# Fitting an antibody to a tick microplusin

How can one antibody surface suit a helical patch where acidic, basic and greasy side chains lie close together? Polar groups need partners to replace the water they shed, while nonpolar ones need a close fit. That is the problem posed by our target, a putative microplusin from Ixodes ticks. Nothing here is measured: structures and binding outcomes alike are computational predictions.

Target sequence: MKALLFTMTALLLCYSSVSLDYCELEYPDLHKWAVCVGLHSSVNLRTRILEVGKTLSCRNFLCTFGKFCLEGSPDMVLPVHFTAERIAELVTLWKECNLGN

Starting antibody Fv: VH: EVQLVESGGGLVQPGGSLRLSCAASGFTFRYSIDNWVRQAPGKGLEWVSYILSRGSFIYYADSVKGRFTISRDNAKNSLYLQMNSLRAEDTAVYYCARDWEKTPDPDEYEYENYWGQGTLVTVSS VL: DIVMTQSPLSLPVTPGEPASISCRSSQSLNLFGLDPMLDWYLQKPGQSPQLLIYLADRRASGVPDRFSGSGSGTDFTLKISRVEAEDVGVYYCMQHLLTYTFGQGTRLEIK

Predicted complex (target, then binder):
């Protein structure tokens, strides 16, 4: 029981340490990431990003994610605005959008 | 004055390899999008690949993916294209092109764009 | 994936007359509030390409004000209000959402 719980906790910590740290990107990289998110995200995620962007007076995804960085770290800010399912999609897109054709 | 100078072109047999270089001078761009674009004789422009200034995002055209590798050395202000498994249809003038974003502010987004003179790659028996 | 279609492919013009070049993309280039990812380039005879217009309607540095761009979504236009002899060459539109695609080119010639 304790060993299984510790293993599950260690796996969750490893998963969360593959962090979505878009705040470490310089703006050219953040720009390309924002485009990639726009191209490959689900309608559900895109719609939510646009809703949050309106509340932040943002005209685009780049502004929205930039203002998230002013609020705090992604680990603290993203749960305020997104469900766990949406955050998991963002983590997937972070990995997929770093390399490509 | 900003200049981009390609080098490394030449004649190579099908299946061979070649490495192109692009040296920049004039001043150093820290935040840039560096491209290779090619033009087959008598044809239009075809984008080949780009790499962002930190090397974090790399994209290729489908026609070269798996055969070509773009890389960058910021300390030398240089861009490279490693071309492997070359085919006759890769015959072209290869240009390097650099887009420099003047500001990180998305509301004041401006580009400067620079191109080299090109280097000829001929793939034939 | 994104196909860029230019029209016309050949454009003979008398000096002093206007010219217009159309570019159509297979999908929208305005993504999620971003400006249209559409640029225009000119390749003069024997020269490397040079940027004329970026983000559909912004003139690049040093480009004369007789060049203007317009459009959004899938339909874009480059206009030259009064063609000069130095404007001869091949004009390309290019989308740059994620990967890049050039149009086929429009050859502008003096008649």
């Amino acid at each position: 029981m304790k060993a299984l719980l510790f293993t599950m906790t260690a796996l969750l910590l490893c998963y969360s340490s593959v962090s979505l740290d878009y705040c470490e990107l310089e703006y050219p990289d953040l720009h390309k990431w924002a485009v990639c998110v726009g191209l490959h995200s689900s309608v559900n995620l895109r719609t939510r990003i646009l809703e949050v962007g309106k509340t932040l007076s943002c005209r685009n995804f780049l502004c929205t994610f930039g203002k998230f960085c002013l609020e705090g770290s992604p680990d603290m800010v993203l749960p305020v605005h997104f469900t766990a399912e949406r955050i998991a999609e963002l983590v997937t897109l972070w990995k997929e959008c770093n390399l490509g054709n | 004055e900003v200049q981009l100078v390609e080098s490394g072109g030449g004649l190579v047999q099908p299946g061979g390899s070649l490495r192109l270089s692009c040296a920049a001078s004039g001043f150093t761009f820290r935040y840039s999008i560096d491209n290779w674009v090619r033009q087959a004789p008598g044809k239009g422009l075809e984008w080949v690949s780009y790499i962002l200034s930190r090397g974090s995002f790399i994209y290729y055209a489908d026609s070269v993916k798996g055969r070509f590798t773009i890389s960058r050395d910021n300390a030398k202000n240089s861009l490279y294209l490693q071309m492997n498994s070359l085919r006759a249809e890769d015959t072209a003038v290869y240009y390097c092109a650099r887009d420099w974003e003047k500001t990180p502010d998305p509301d004041e987004y401006e580009y400067e764009n620079y191109w080299g003179q090109g280097t000829l790659v001929t793939v034939s028996s | 994936d994104i196909v860029m279609t230019q029209s016309p492919l050949s454009l003979p013009v008398t000096p002093g007359e206007p010219a217009s070049i159309s570019c159509r993309s297979s999908q929208s280039l305005n993504l999620f509030g971003l400006d249209p990812m559409l640029d225009w380039y000119l390749q003069k005879p024997g020269q490397s390409p040079q940027l004329l217009i970026y983000l559909a309607d912004r003139r690049a540095s040093g480009v004369p004000d007789r060049f203007s761009g317009s459009g959004s979504g899938t339909d874009f236009t480059l206009k030259i209000s009064r063609v000069e002899a130095e404007d001869v060459g091949v004009y390309y539109c290019m989308q740059h959402l994620l990967t890049y695609t050039f149009g086929q080119g429009t050859r502008l010639e003096i008649k």

Binder residues carry HC (heavy chain) or LC (light chain), and unprefixed residues belong to the target. Numbering runs sequentially along each chain. The starting design is our first lead.

## Round 1

Problem: After HC L52→R/R54→H/D105→A and LC L34→H, does the binder hold the target more or less avidly?

Solution: Less avidly, the prediction suggests. Neither this variant, altered in CDR-H2, H3 and L1, nor the starting design can be placed reliably on the target, so contacts offer no explanation. The starting design remains the current lead.

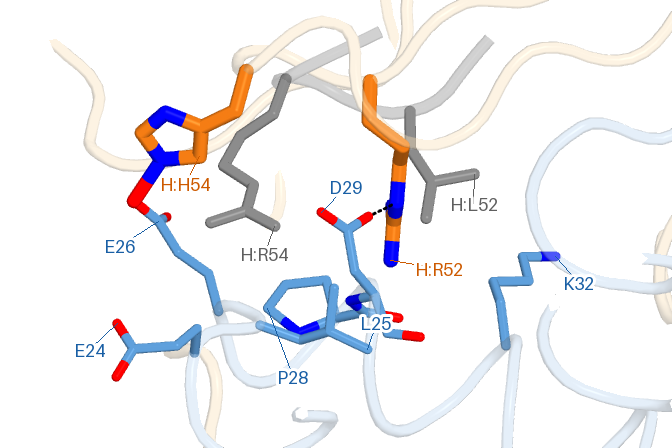
HC L52→R/R54→H is shown with target E26, P28, D29 and K32, with old side chains gray, new ones orange and target residues blue. Each close-up shows one of several predicted models, with close polar atoms joined by dashes; some don't hold up in repeat predictions, and the text doesn't count them.

## Round 2

Problem: How does HC R54→S/T103→K with LC F32→V/L97→Q affect recognition of the target?

Solution: Predicted recognition improves greatly, and this becomes the current lead. A credible binding arrangement emerges. HC S54 in CDR-H2 hydrogen-bonds to D29, while HC K103 in CDR-H3 grazes Y27. LC V32 in CDR-L1 nestles against V35, G38 and F61, pairing backbones with F61. LC Q97 in CDR-L3 meets L39 and makes a backbone hydrogen bond to K32. The four edits arrive together, so none earns individual credit.

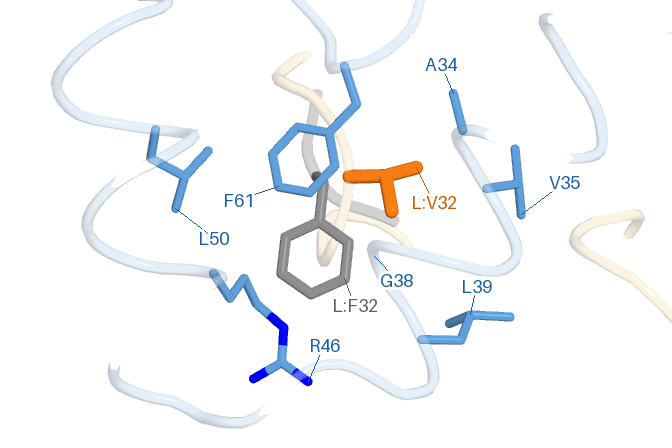
LC F32→V is shown among target V35, G38, L39 and F61.

## Round 3

Problem: Rank HC L52→G against the current lead: which binds more strongly?

Solution: The variant is predicted to be stronger, and the edit is kept. Leucine at this CDR-H2 position presses on P28, D29 and K32, whereas glycine only brushes D29. However, HC I33 now reaches P28 and K32, and HC S53 gains a backbone hydrogen bond to D29, though HC Y31 loses its packing against P28. Removing bulk probably lets the neighbours settle closer.

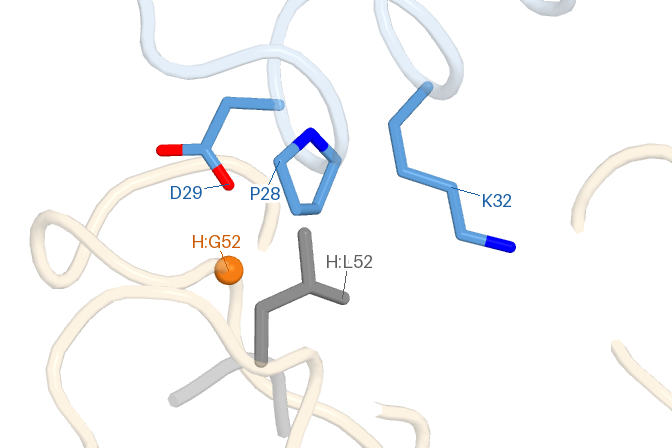
HC L52→G is shown beside target P28, D29 and K32.

## Round 4

Problem: After HC Y50→Q/Y59→Q/Y109→S and LC T99→Y, is binding more or less avid?

Solution: Far less avid, by prediction. HC Q50 replaces packing against K32 with a hydrogen bond. HC Q59 only skims G100, where tyrosine covers G100 and N101, and HC I58, Y60 and K65 all release N101. HC S109 gives up H31 and L62, and LC Y99 finds no stable partner. Stripping three aromatic rings from the interface is a plausible cause, but their shares cannot be separated.

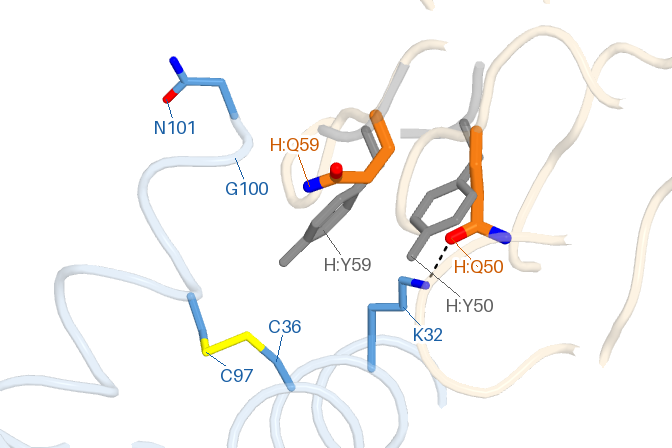
HC Y50→Q/Y59→Q is shown with target K32, G100 and N101.

## Round 5

Problem: What does HC Y31→R/I33→V with LC L34→E/L98→P do to recognition?

Solution: Recognition suffers in the model. LC E34 adds a salt bridge to R59, and HC R31 still meets E26. But HC V33 loses K32, HC S54 loses its hydrogen bonds to D29, and LC P98 trades C36 for V35 and a backbone bond to K32. The new charge pair apparently cannot offset the combined losses.

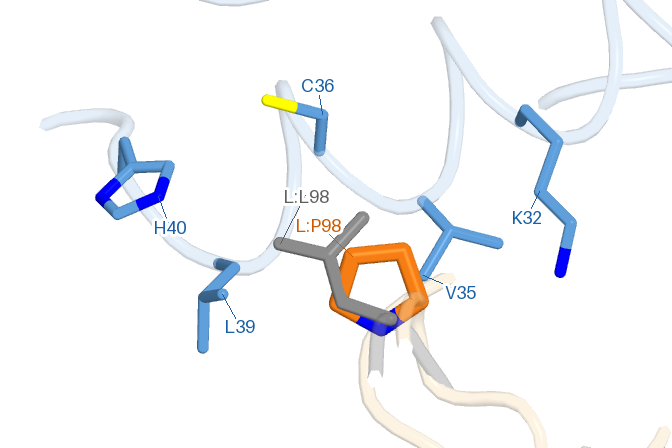
LC L98→P is shown near target K32, V35, C36 and L39.

## Round 6

Problem: Which binds more strongly, LC L98→V or the current lead?

Solution: The current lead, according to the prediction. Leucine in CDR-L3 spans C36 and L39, while valine reaches only L39. Both are hydrophobic, so the likely issue is reach: valine is one carbon shorter.

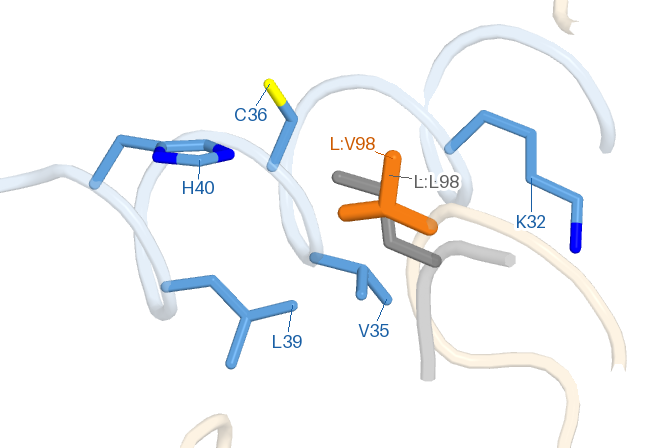
LC L98→V is shown beside target V35, C36 and L39.

## Round 7

Problem: After HC Y31→F/S53→D/Y109→V and LC V32→F, does the binder bind more or less avidly?

Solution: Less avidly, it seems from the model, and its position shifts. HC S53 hydrogen-bonds to D29, but aspartate forfeits those bonds and brings negative charge near E26, a likely repulsion. HC F31 loses E26, HC V109 moves from H31 and L62 to Y27, and LC F32 lacks valine's backbone bond to F61. Any of these could contribute.

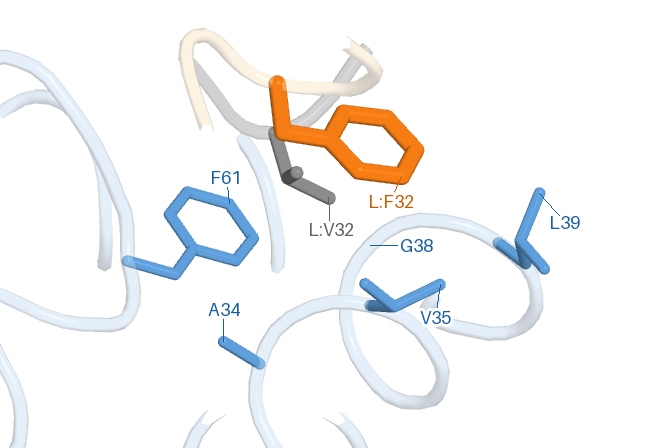
LC V32→F is shown with target V35, G38, L39 and F61.

## Round 8

Problem: Can you work out the effect of HC F57→M on recognition?

Solution: Predicted recognition looks essentially the same, so phenylalanine stays. This CDR-H2 ring lies against L25, D29, K32, W33, C97 and N98. Methionine lets go of K32 and C97 but keeps the rest, including the backbone pairing with N98. A long, flexible hydrophobic group seems an adequate substitute.

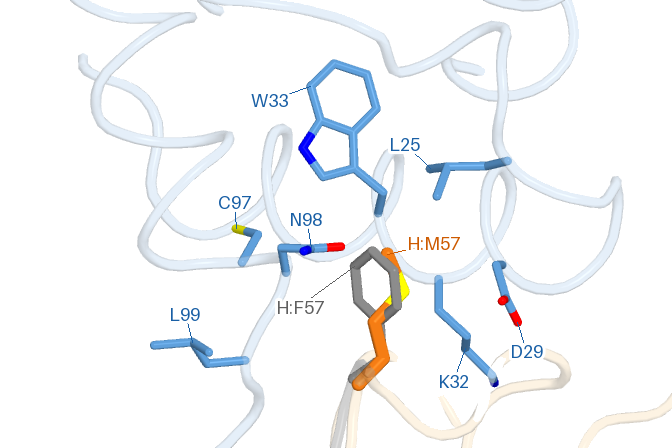
HC F57→M is shown among target L25, D29, K32, W33, C97 and N98.

## Round 9

Problem: Set HC P106→L against the current lead: which is stronger?

Solution: Neither; they are computed to be equivalent, and proline stays. In CDR-H3 it rests on C63 and G66, whereas leucine makes no lasting contact. Those contacts, at the edge of the site, appear dispensable.

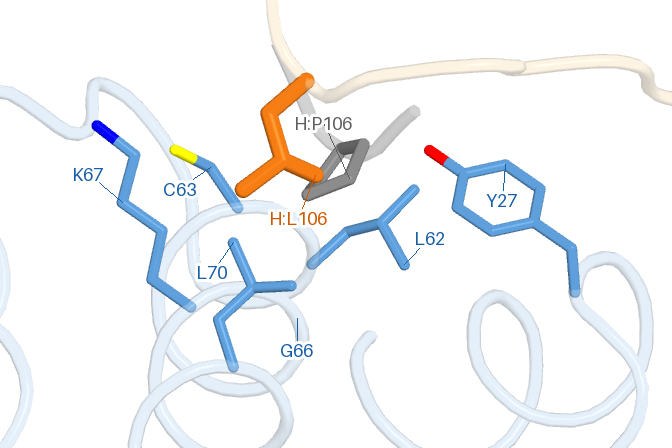
HC P106→L is shown near target L62, C63 and G66.

## Round 10

Problem: After HC Y59→A/E101→W/P104→M/Y109→N, is the target bound more or less avidly?

Solution: Less avidly, the calculation indicates. HC W101 adds H31 to its contacts with Y27 and P28, and HC M104 keeps Y27. Yet HC N109 makes only glancing contacts, HC A59 abandons G100 and N101, and HC Y60 and K65 lose N101 too. A new ring in CDR-H3 apparently fails to compensate for the missing tyrosines.

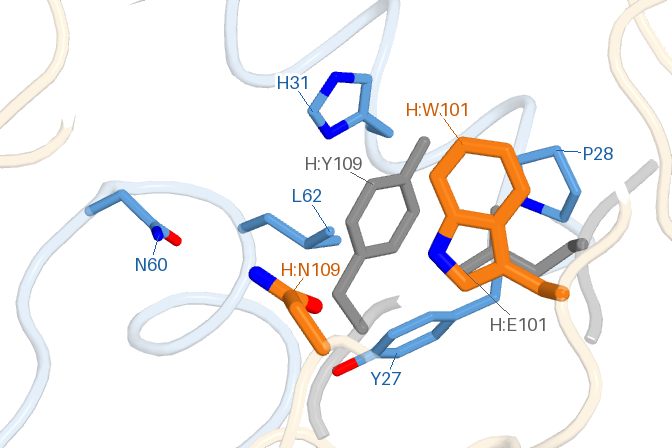
HC E101→W/Y109→N is shown with target Y27, P28, H31, N60 and L62.

## Round 11

Problem: How does LC Q97→L change recognition?

Solution: It looks essentially unchanged in the prediction, and glutamine is retained. Either side chain leans on L39. Elsewhere, HC S56 gains a hydrogen bond to N98 and LC V32 reaches R46, without evident benefit. Since this reverses an edit from round 2, glutamine itself is probably not needed for that gain.

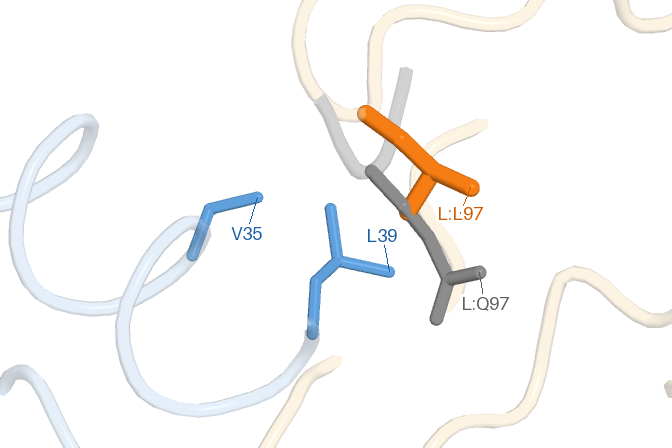
LC Q97→L is shown beside target V35 and L39.

## Round 12

Problem: Rank HC S56→G/F57→M with LC V32→F/D35→P against the current lead: which binds more strongly?

Solution: The current lead is expected to. LC P35 exchanges aspartate's salt bridge with R59 for a backbone bond to H31, and LC F32 loses the pairing with F61. HC M57 holds only D29 and N98, while HC G56, like serine, just grazes N98. Methionine alone is tolerated in round 8, so suspicion falls on the other edits or their combination.

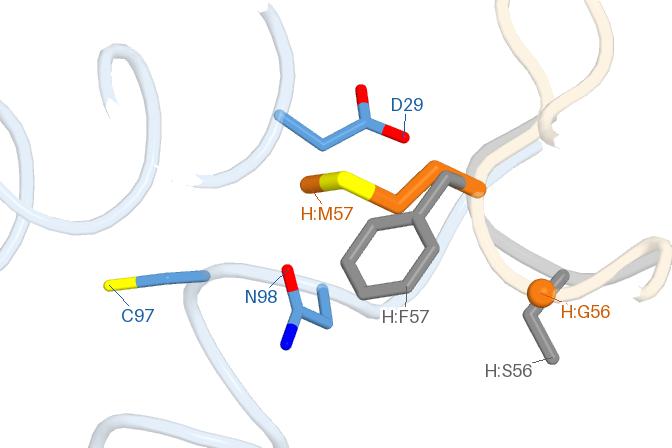
HC S56→G/F57→M is shown near target D29, C97 and N98, with the old binder overlaid on the new pose.

## Round 13

Problem: After HC Y59→N, does the binder bind more or less avidly?

Solution: Less avidly, as modelled. Tyrosine in CDR-H2 lies against G100 and N101 at the target's C-terminus. Asparagine makes no persistent contact, and neighbouring HC Y60 loses its backbone bond to N101. The broad ring probably steadies this tail, which fits the contacts lost with glutamine and alanine in rounds 4 and 10.

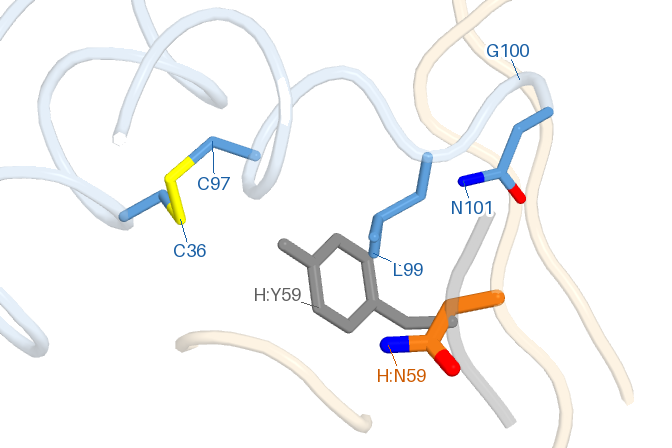
HC Y59→N is shown with target L99, G100 and N101.

## Round 14

Problem: What is the effect of LC V32→F alone on recognition?

Solution: Computed recognition suffers. Phenylalanine keeps V35 and G38 and adds L39, but the backbone bond to F61 disappears and its loop neighbours engage N60. Farther away, HC I33 loses K32, HC I58 loses N101 and HC Y109 loses H31. The ring may be too bulky for the rest of the interface to seat properly.

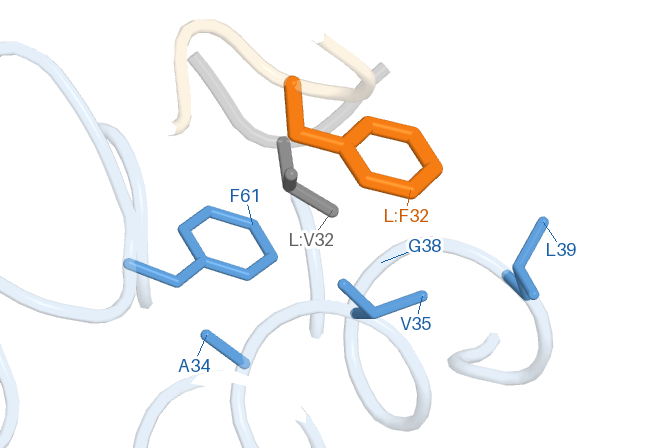
LC V32→F is shown among target A34, V35, G38, L39 and F61.

## Round 15

Problem: Which binds more strongly, LC H96→K or the current lead?

Solution: The variant appears stronger in the prediction and becomes the current lead. Histidine and lysine at this CDR-L3 position both scarcely reach K32. HC S56 gains a hydrogen bond to N98 and LC V32 meets R46, but the same gains accompany no improvement in rounds 11 and 13. The contacts leave this result unexplained.

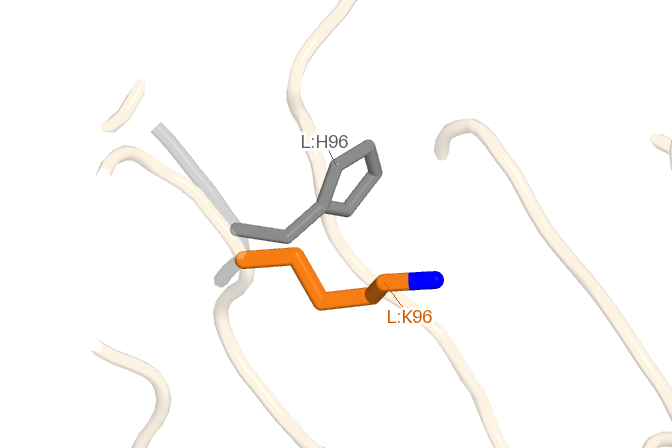
LC H96→K is shown with no target residue near enough to draw.

## Round 16

Problem: After LC Y100→W, is binding more or less avid?

Solution: Less avid, the model suggests. Tyrosine in CDR-L3 both lies against K32 and hydrogen-bonds to it. Tryptophan sustains neither interaction, and the CDR-L1 contacts rearrange. Tyrosine likely suits lysine's two parts, offering a ring to the hydrocarbon stem and a hydroxyl to the charged tip.

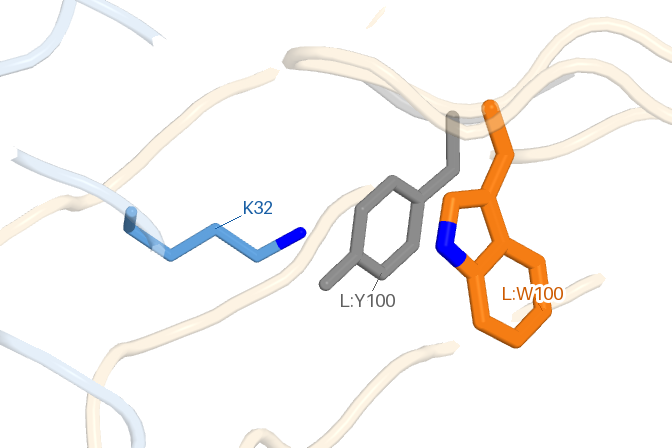
LC Y100→W is shown beside target K32.

## Round 17

Problem: How does recognition respond to HC Y31→P/S53→G with LC D35→V/L98→I?

Solution: It is predicted to suffer greatly. HC G53 loses serine's hydrogen bonds to D29, LC V35 loses the salt bridge to R59, and HC S56 and F57 lose their bonds to N98. LC I98 keeps C36 and L39 but drops target V35, while HC P31 sits more firmly on E26 and P28. Losing several polar anchors at once is the likeliest explanation.

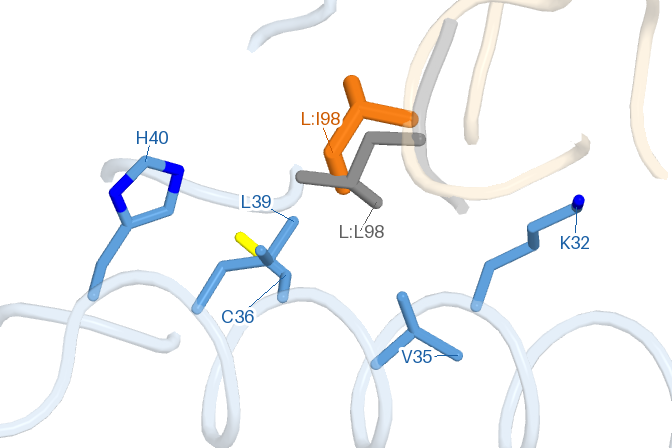
LC L98→I is shown near target V35, C36 and L39.

## Round 18

Problem: Rank HC Y31→S against the current lead: which is stronger?

Solution: Neither; their predicted binding looks equivalent, and tyrosine stays. Both residues in CDR-H1 merely skim E26 and P28, so this ring seems to contribute little.

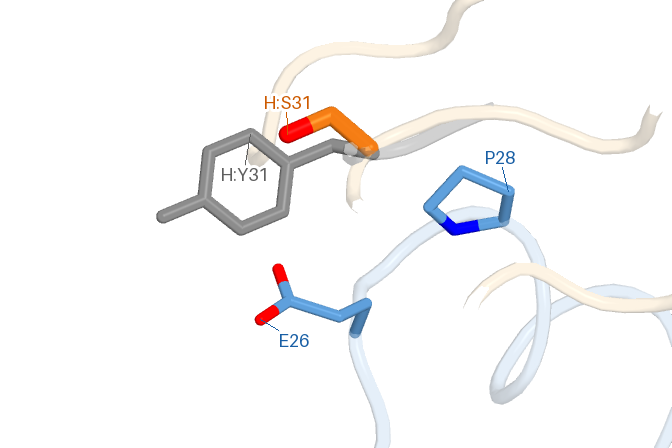
HC Y31→S is shown with target E26 and P28.

## What this target wants

The best design is the lead from round 15, carrying HC L52→G/R54→S/T103→K and LC F32→V/H96→K/L97→Q. It is predicted to bind far better than the start, with a confidently modelled interface.

Final design: VH: EVQLVESGGGLVQPGGSLRLSCAASGFTFRYSIDNWVRQAPGKGLEWVSYIGSSGSFIYYADSVKGRFTISRDNAKNSLYLQMNSLRAEDTAVYYCARDWEKKPDPDEYEYENYWGQGTLVTVSS VL: DIVMTQSPLSLPVTPGEPASISCRSSQSLNLVGLDPMLDWYLQKPGQSPQLLIYLADRRASGVPDRFSGSGSGTDFTLKISRVEAEDVGVYYCMQKQLTYTFGQGTRLEIK

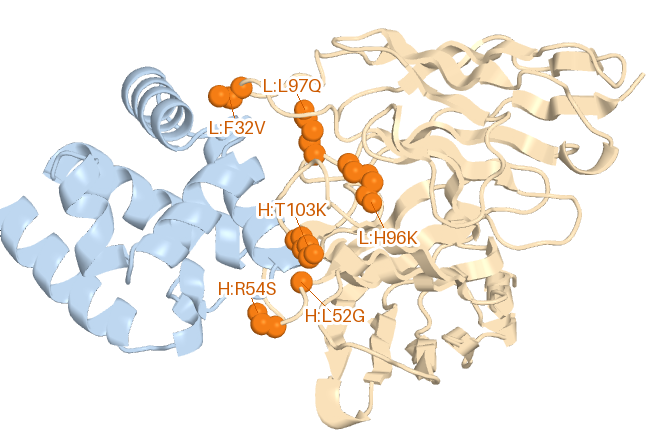
The final complex shows the target in pale blue, the binder in pale orange and side chains that differ from the start as orange spheres.

On the heavy chain, the predictions favor small residues facing the acidic patch: glycine at HC 52 to make room, and serines at HC 53 and 54 to hydrogen-bond with D29. They favor a large hydrophobic side chain at HC 57, phenylalanine or methionine, against L25 and W33. Tyrosine is preferred at HC 59, where neighbouring backbone bonds hold the target's tail. HC E101 and Y109 cover the region around Y27, though neither is tested alone.

On the light chain, they favor compact valine at LC 32, leucine at LC 98 across V35, C36 and L39, and tyrosine at LC 100, which joins HC Y50 around K32. LC D35 supplies a counter-charge for R59, and lysine is preferred at LC 96 for reasons that remain unclear.

HC 31, HC 106 and LC 97 each tolerate the single edit tried there. The predictions disfavor added bulk at LC 32 or 100 and shorter side chains at HC 59 or LC 98. More tentatively, since the evidence comes from combined edits, they argue against placing an acid near E26 or giving up the polar bonds to D29 and R59.